# A minibinder against a DUF4145 domain-containing protein

Target, a DUF4145 domain-containing protein from Pseudomonadota: MTDLREQYRATTLRILGNFQLLEFALKAYIGRCYKIIHSRVGGTILFDYSEKDVEDQPLGRLLGLFAKLNTNTELIARLRKLQTERNHIAHRSLLIAMSAAYDRGAVEDKYIEYVDLEDELVECLQGLIEENRQPKLRGQSAA

Starting minibinder: MSEKSERRKRINRQIERTEFFIEFMNELIKYYEEKGDDYSKEAVEKIEKFKEYREEILKLLKQ

No experiments stand behind these structures or binding outcomes; all are predictions.

## Around the binder's loop and along its helices

Round 1 tested Tyr39Phe, and predicted binding stayed about level. Early in the binder's second helix, Tyr39 had rested against target Phe24 and Glu55 and hydrogen-bonded to target Lys27. Phenylalanine kept the packing but lacked the hydroxyl for that bond, which apparently mattered little in this setting. The starting design remained the parent, the best design so far and the basis for the next mutation.

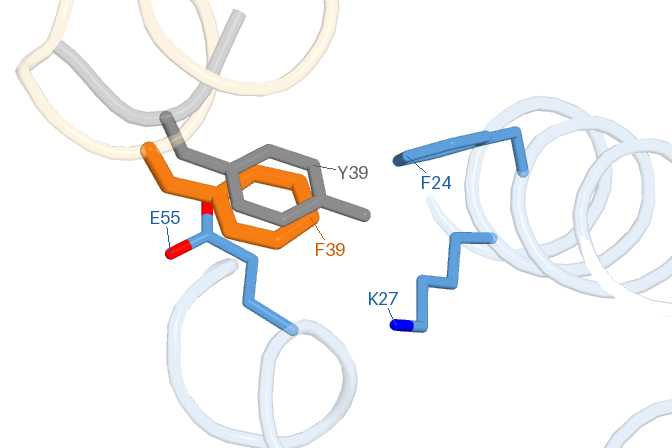
Tyr39Phe beside target Phe24, Lys27 and Glu55, with the old side chain gray, the new one orange and target residues blue. In every panel, a dashed line is a polar contact in that particular model; some don't hold up in repeat predictions, and the text doesn't count them.

In round 2, the predicted affinity of Lys35Val+Arg54Tyr improved. At the end of the first helix, Val35 traded lysine's salt bridges with target Glu51 and Glu55 for packing against Glu51. On the second helix, Arg54 had lain against target Arg14, placing positive charges together. Tyr54 gave up that contact but preserved the hydrogen bond to target Asn18. Relief of repulsion was a plausible reason for the gain, though neither mutation was tested alone. Both were carried into the new parent.

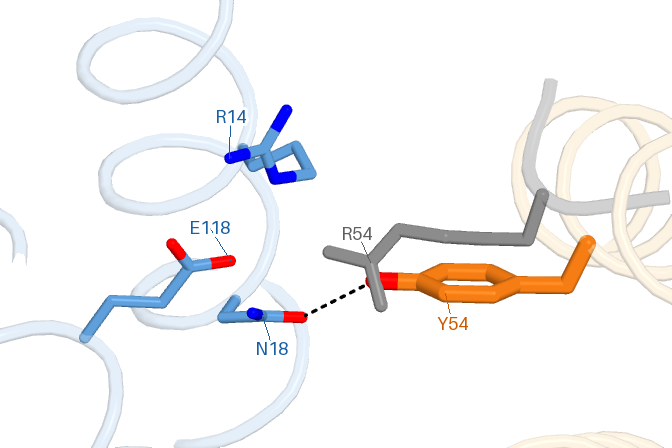
Arg54Tyr with target Arg14, Asn18 and Glu118.

With that parent as the baseline, Glu23Tyr+Ile47Gln in round 3 sharply lowered predicted affinity. Binder Glu23 had formed a salt bridge with target Arg133, while binder Ile47 had leaned on target Phe24. The variant could not be placed reliably, so its contacts were unknown. Losing the charge pair or putting a polar amide against an aromatic ring could each have hurt. The parent was kept.

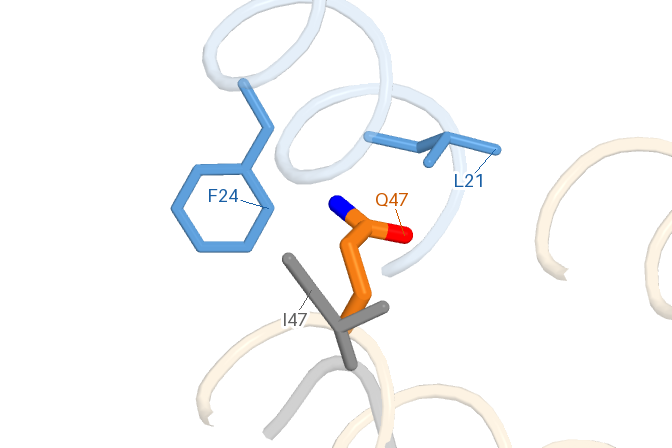
Ile47Gln with target Leu21 and Phe24.

Introduced in round 4, Tyr31Ile+Val35Lys was a large setback for modelled binding. Tyr31, on the binder's first helix, had covered target Ala28 and Arg32. In the variant the binder shifted, and Ile31 met target Asn132 instead. Lys35 regained its salt bridge with target Glu51, but binder Phe20 and Glu23 lost their respective contacts with target Ile129 and Arg133. The broad tyrosine ring may have helped seat the helix, although the paired change left that uncertain. Neither mutation was retained.

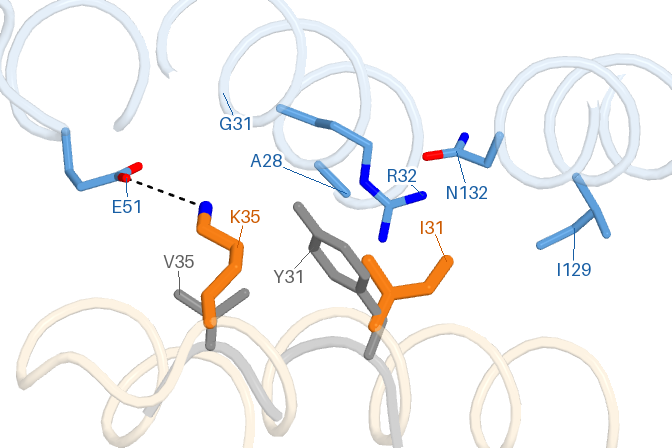
Tyr31Ile+Val35Lys, with the old binder laid onto the new pose, near target Ala28, Arg32, Glu51 and Asn132.

For round 5, calculations indicated that Tyr39Arg+Ser40Pro strongly disfavored complex formation. In the parent, Tyr39 lay against target Phe24, Lys27 and Glu55 and hydrogen-bonded to Lys27, while Ser40 only grazed Glu55. No dependable bound structure emerged for the variant. Arginine removed the aromatic ring, and proline may have distorted the start of the second helix by restricting the backbone. The pair was dropped.

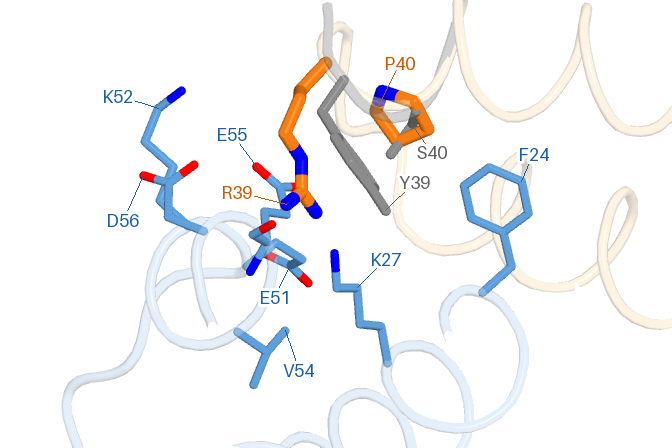
Tyr39Arg+Ser40Pro laid onto the earlier design's pose, near target Phe24, Lys27 and Glu55.

## The hydrophobic center and its flanks

Round 6 brought Phe21Val+Asp37Tyr, and predicted binding fell steeply. From the middle of the first helix, binder Phe21 had reached a nonpolar patch formed by target Val122, Leu125 and Ile129. The shorter valine merely brushed target Asn18 and Leu21, and the binder moved. In the loop, Tyr37 removed a negative charge near target Glu55 and lay against target Tyr49 and Glu51. That exchange looked favorable, making the lost ring the likelier culprit, but this round could not separate the two. The parent stood.

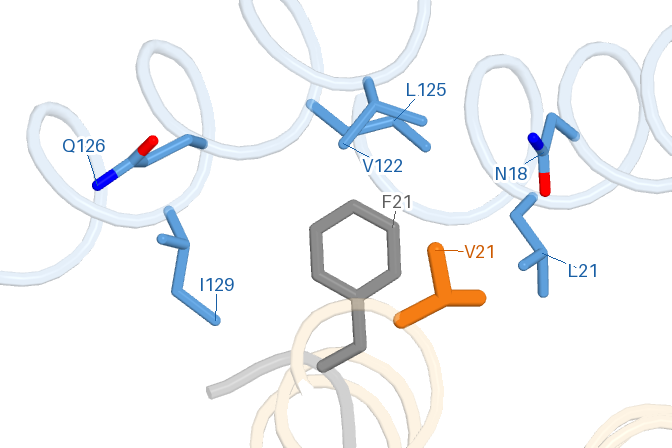
Phe21Val with target Asn18, Leu21, Val122, Leu125 and Ile129.

In round 7, the computed affinity of Tyr39Lys+Ala43Val was compromised. Lys39 still touched target Glu55 and gained a salt bridge with target Asp56, but it abandoned tyrosine's contacts with target Phe24 and Lys27. Val43 met target Phe24 just as alanine had. The new charge pair seemingly could not offset the lost ring, the extra bulk at position 43, or both, and the variant was set aside.

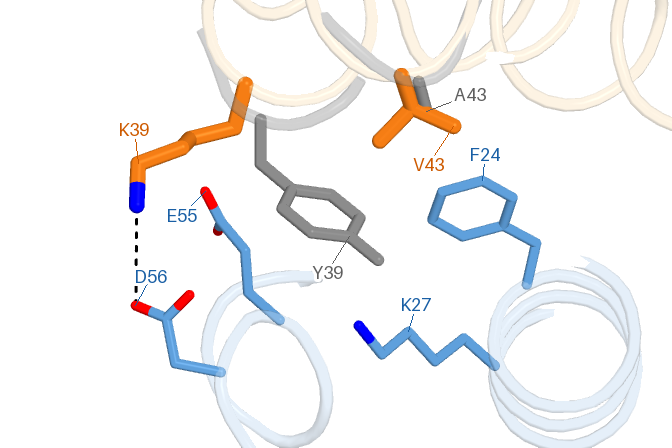
Tyr39Lys+Ala43Val with target Phe24, Lys27, Glu55 and Asp56.

Relative to the parent, the binder mutation Phe24Leu in round 8 raised predicted affinity. This first-helix phenylalanine, distinct from the target's own Phe24, had contacted target Ala25, Ile129 and Asn132. Leucine settled against target Leu125 instead. Farther along the interface, binder Arg13 gained a salt bridge with target Asp119 and binder Arg17 with target Glu118, while the bridge from binder Glu23 to target Arg133 disappeared. The smaller nonpolar side chain probably let the helix sit more comfortably. This variant became the parent.

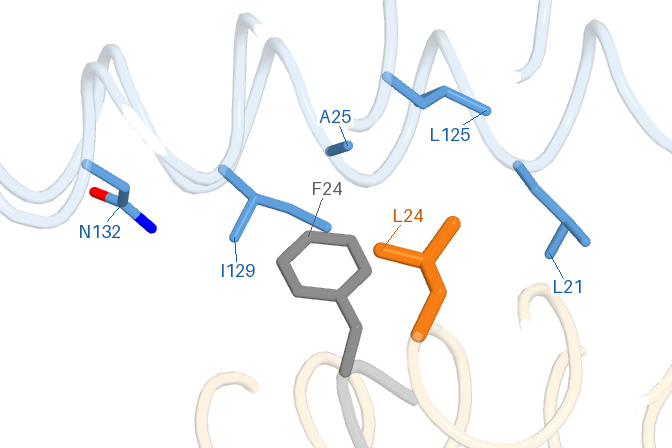
Binder Phe24Leu with target Ala25, Leu125, Ile129 and Asn132.

Made in this parent for round 9, Arg17Gln+Phe21Leu was a roughly neutral change for predicted binding. Gln17 exchanged arginine's salt bridges with target Glu118 and Asp119 for a hydrogen bond to Asp119 and packing against target Val122. Leu21 only skimmed target Asn18, Val122 and Leu125, where phenylalanine had packed, along with target Leu21. The contacts did not explain why this looser fit cost so little; leucine may have retained enough nonpolar bulk, or glutamine may have compensated. The parent was unchanged.

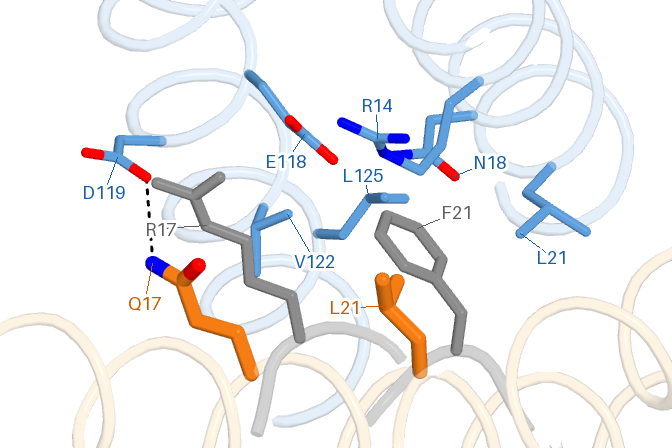
Arg17Gln+Phe21Leu with target Asn18, Glu118, Asp119, Val122 and Leu125.

## The polar ends of the interface

Calculations for round 10 indicated that Gln14Leu+Tyr39Phe disfavored the complex. Binder Gln14 had scarcely reached target Arg14, whereas Leu14 made a backbone hydrogen bond to it. Phe39 rested on target Glu55 as tyrosine had, and binder Phe50 lost contact with target Gly17. These small differences offered no clear explanation, and neither mutation went forward.

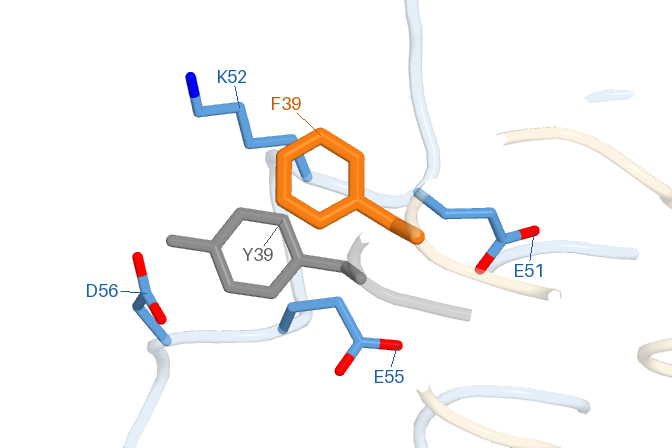
Tyr39Phe with target Glu51, Lys52, Glu55 and Asp56.

With Tyr39Lys+Ala43Thr in round 11, predicted binding went down. Lys39 stayed against target Glu55 and Thr43 against target Phe24, while binder Thr18 lost its hydrogen bond to target Arg14. As in round 7, lysine came with a larger, branched residue at position 43, so the cost could have arisen at either site. The parent was retained.

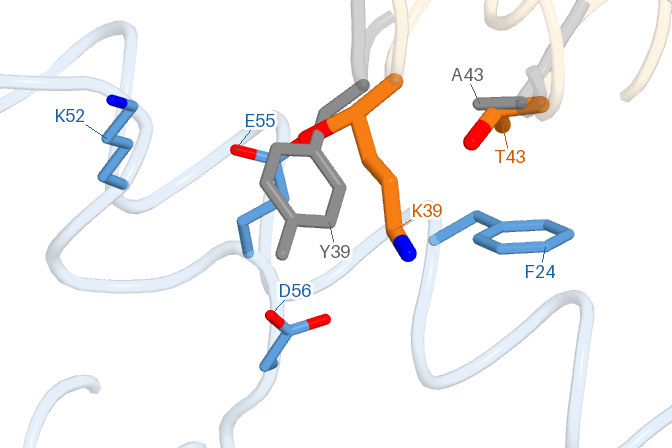
Tyr39Lys+Ala43Thr with target Phe24, Lys52, Glu55 and Asp56.

## The surfaces around target Val122 and Phe24

Compared with the parent, Phe21Val alone in round 12 greatly lowered expected affinity. Valine kept contact with target Val122 but no longer packed against target Asn18 or Leu125, and neighboring binder Phe20 also lost target Leu125. This isolated a mutation from round 6 and showed that it was enough for a large predicted loss. Valine was probably too short for the site, and its branching near the backbone also suits helices poorly. It was discarded.

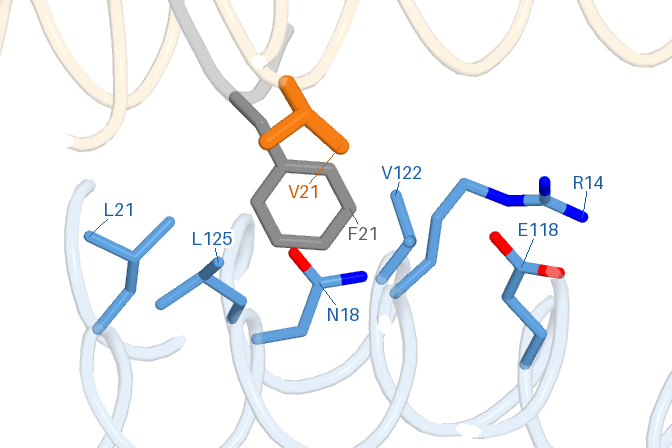
Phe21Val with target Asn18, Leu21, Val122 and Leu125.

In round 13, Arg17Gln+Tyr32His was a severe setback for predicted binding, and the variant had no trustworthy placement. In the parent, Arg17 paired with target Glu118 and Asp119, while Tyr32 both packed against target Phe24 and hydrogen-bonded to its backbone. The shorter, more polar histidine might have managed neither job. Because Arg17Gln had been tolerated in round 9, suspicion fell on Tyr32His, though it was not tested alone. Both were dropped.

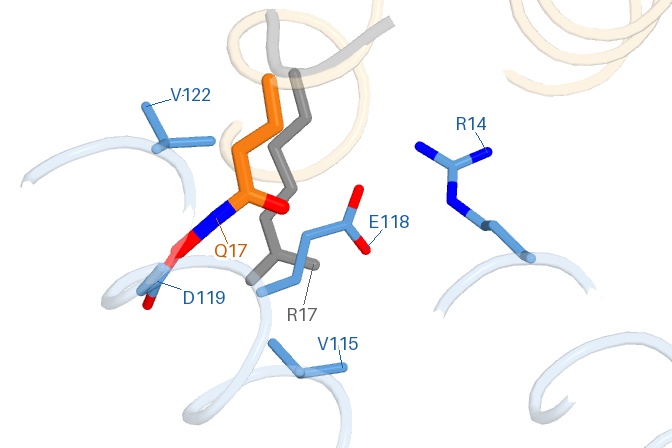
Arg17Gln with target Val115, Glu118, Asp119 and Val122.

The round 14 calculations indicated that Arg17Gln+Ile57Phe was about neutral toward complex formation. Gln17 lost the salt bridges but hydrogen-bonded to target Asp119 and the backbone of target Val115, and lay against target Glu118 and Val122. Late in the second helix, Phe57 rested on target Arg14, which isoleucine had hardly reached. The new contacts may simply have balanced the lost ones, and the parent stayed in place.

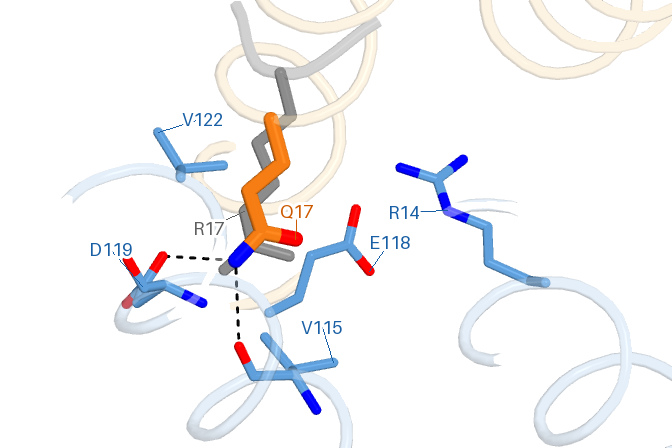
Arg17Gln with target Arg14, Val115, Glu118, Asp119 and Val122.

Round 15 tested Tyr39Phe by itself, and predicted binding declined. In this parent, Tyr39 packed only against target Glu55, whereas Phe39 also reached target Phe24 and Lys27, so the contacts did not account for the loss. The same mutation had been neutral in round 1, a reminder that a result need not transfer between parents. Tyrosine was kept.

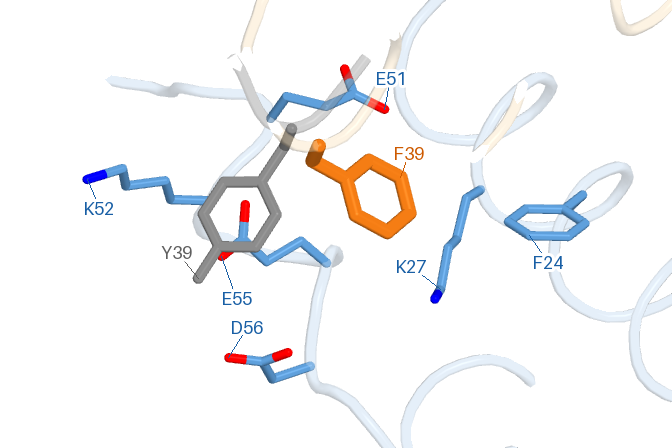
Tyr39Phe with target Phe24, Lys27, Glu51 and Glu55.

For Phe21Asn in round 16, modelled affinity was badly compromised. Asparagine made only glancing contact with target Asn18 and gave up the ring's packing against target Val122 and Leu125. A short polar amide was presumably a poor partner for this largely nonpolar surface. Together with the valine and leucine variants, this suggested that binder position 21 needed both reach and hydrophobic character. The parent kept Phe21.

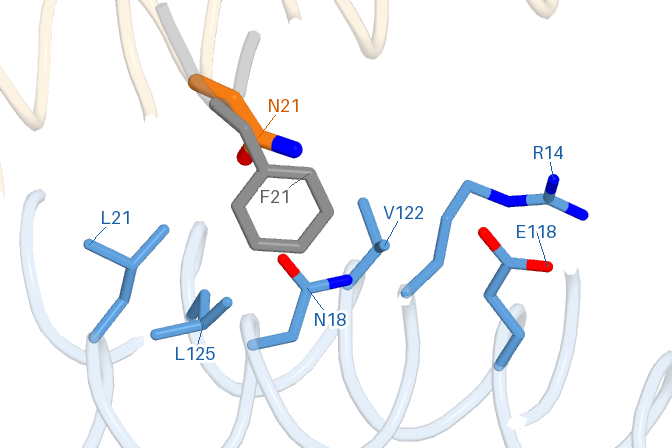
Phe21Asn with target Asn18, Leu21, Val122 and Leu125.

Against the same parent, Tyr32Phe+Lys46Glu in round 17 lowered predicted affinity by a wide margin. Binder Tyr32 and Lys46 had both rested on target Phe24, and the variant yielded no reliable complex to inspect. Phenylalanine lacked the hydroxyl that had bonded to the target backbone, while glutamate shortened the side chain at position 46 and reversed its charge. A need for the hydroxyl would also fit round 13, but neither round isolated it. The pair was not adopted.

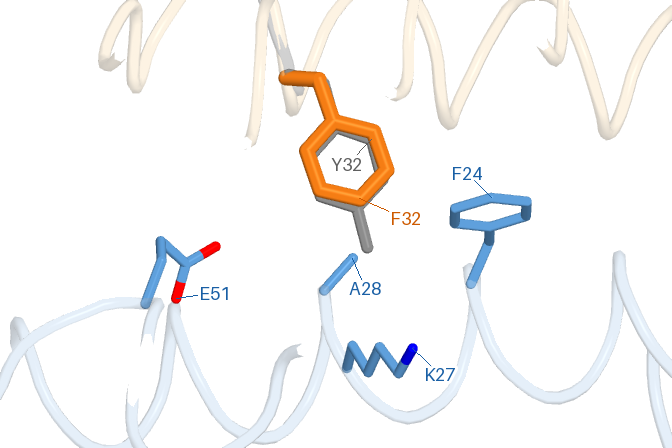
Tyr32Phe, with the variant laid onto the earlier design's pose, near target Phe24, Lys27, Ala28 and Glu51.

## The whole interface

The best design was the round 8 variant, Phe24Leu+Lys35Val+Arg54Tyr. It was predicted to bind far better than the start, with a confidently modelled interface.

Its sequence: MSEKSERRKRINRQIERTEFFIELMNELIKYYEEVGDDYSKEAVEKIEKFKEYYEEILKLLKQ

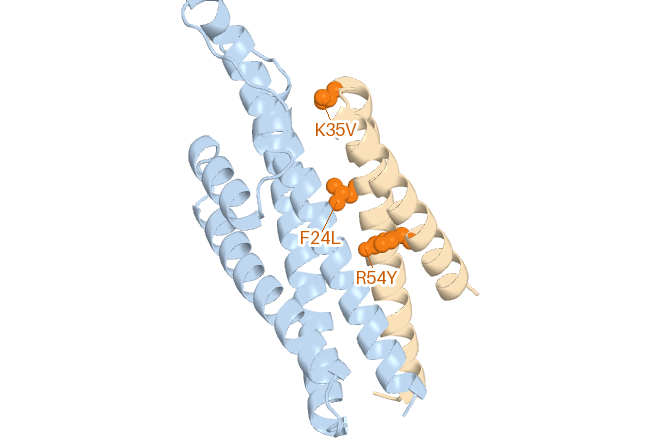
The whole final complex, with the target pale blue, the binder pale orange and side chains that differ from the start as orange spheres.

The predictions favored a nonpolar center on the binder's first helix, with Phe20, Phe21 and Leu24 covering the patch formed by target Val122, Leu125 and Ile129. Size preferences were local: leucine outperformed phenylalanine at position 24, whereas position 21 favored a large hydrophobic residue. Binder Met25, Leu28, Ala43, Lys46, Ile47 and Phe50 covered the surface around target Leu21 and Phe24, though none was tested individually.

Around that center, the predictions favored keeping tyrosines at binder positions 31, 32 and 39, and adding Val35 together with Tyr54, an uncharged hydrogen-bonding residue near target Arg14. Binder Arg13 and Arg17 complemented the acidic patch at target Glu118 and Asp119, although glutamine was tolerated at position 17 in two pairings.

The clearest changes to avoid were valine or asparagine at binder position 21. Replacing Tyr39 never improved predicted binding, and paired mutations that removed Tyr31 or Tyr32, made position 47 polar or put proline at position 40 all fared much worse.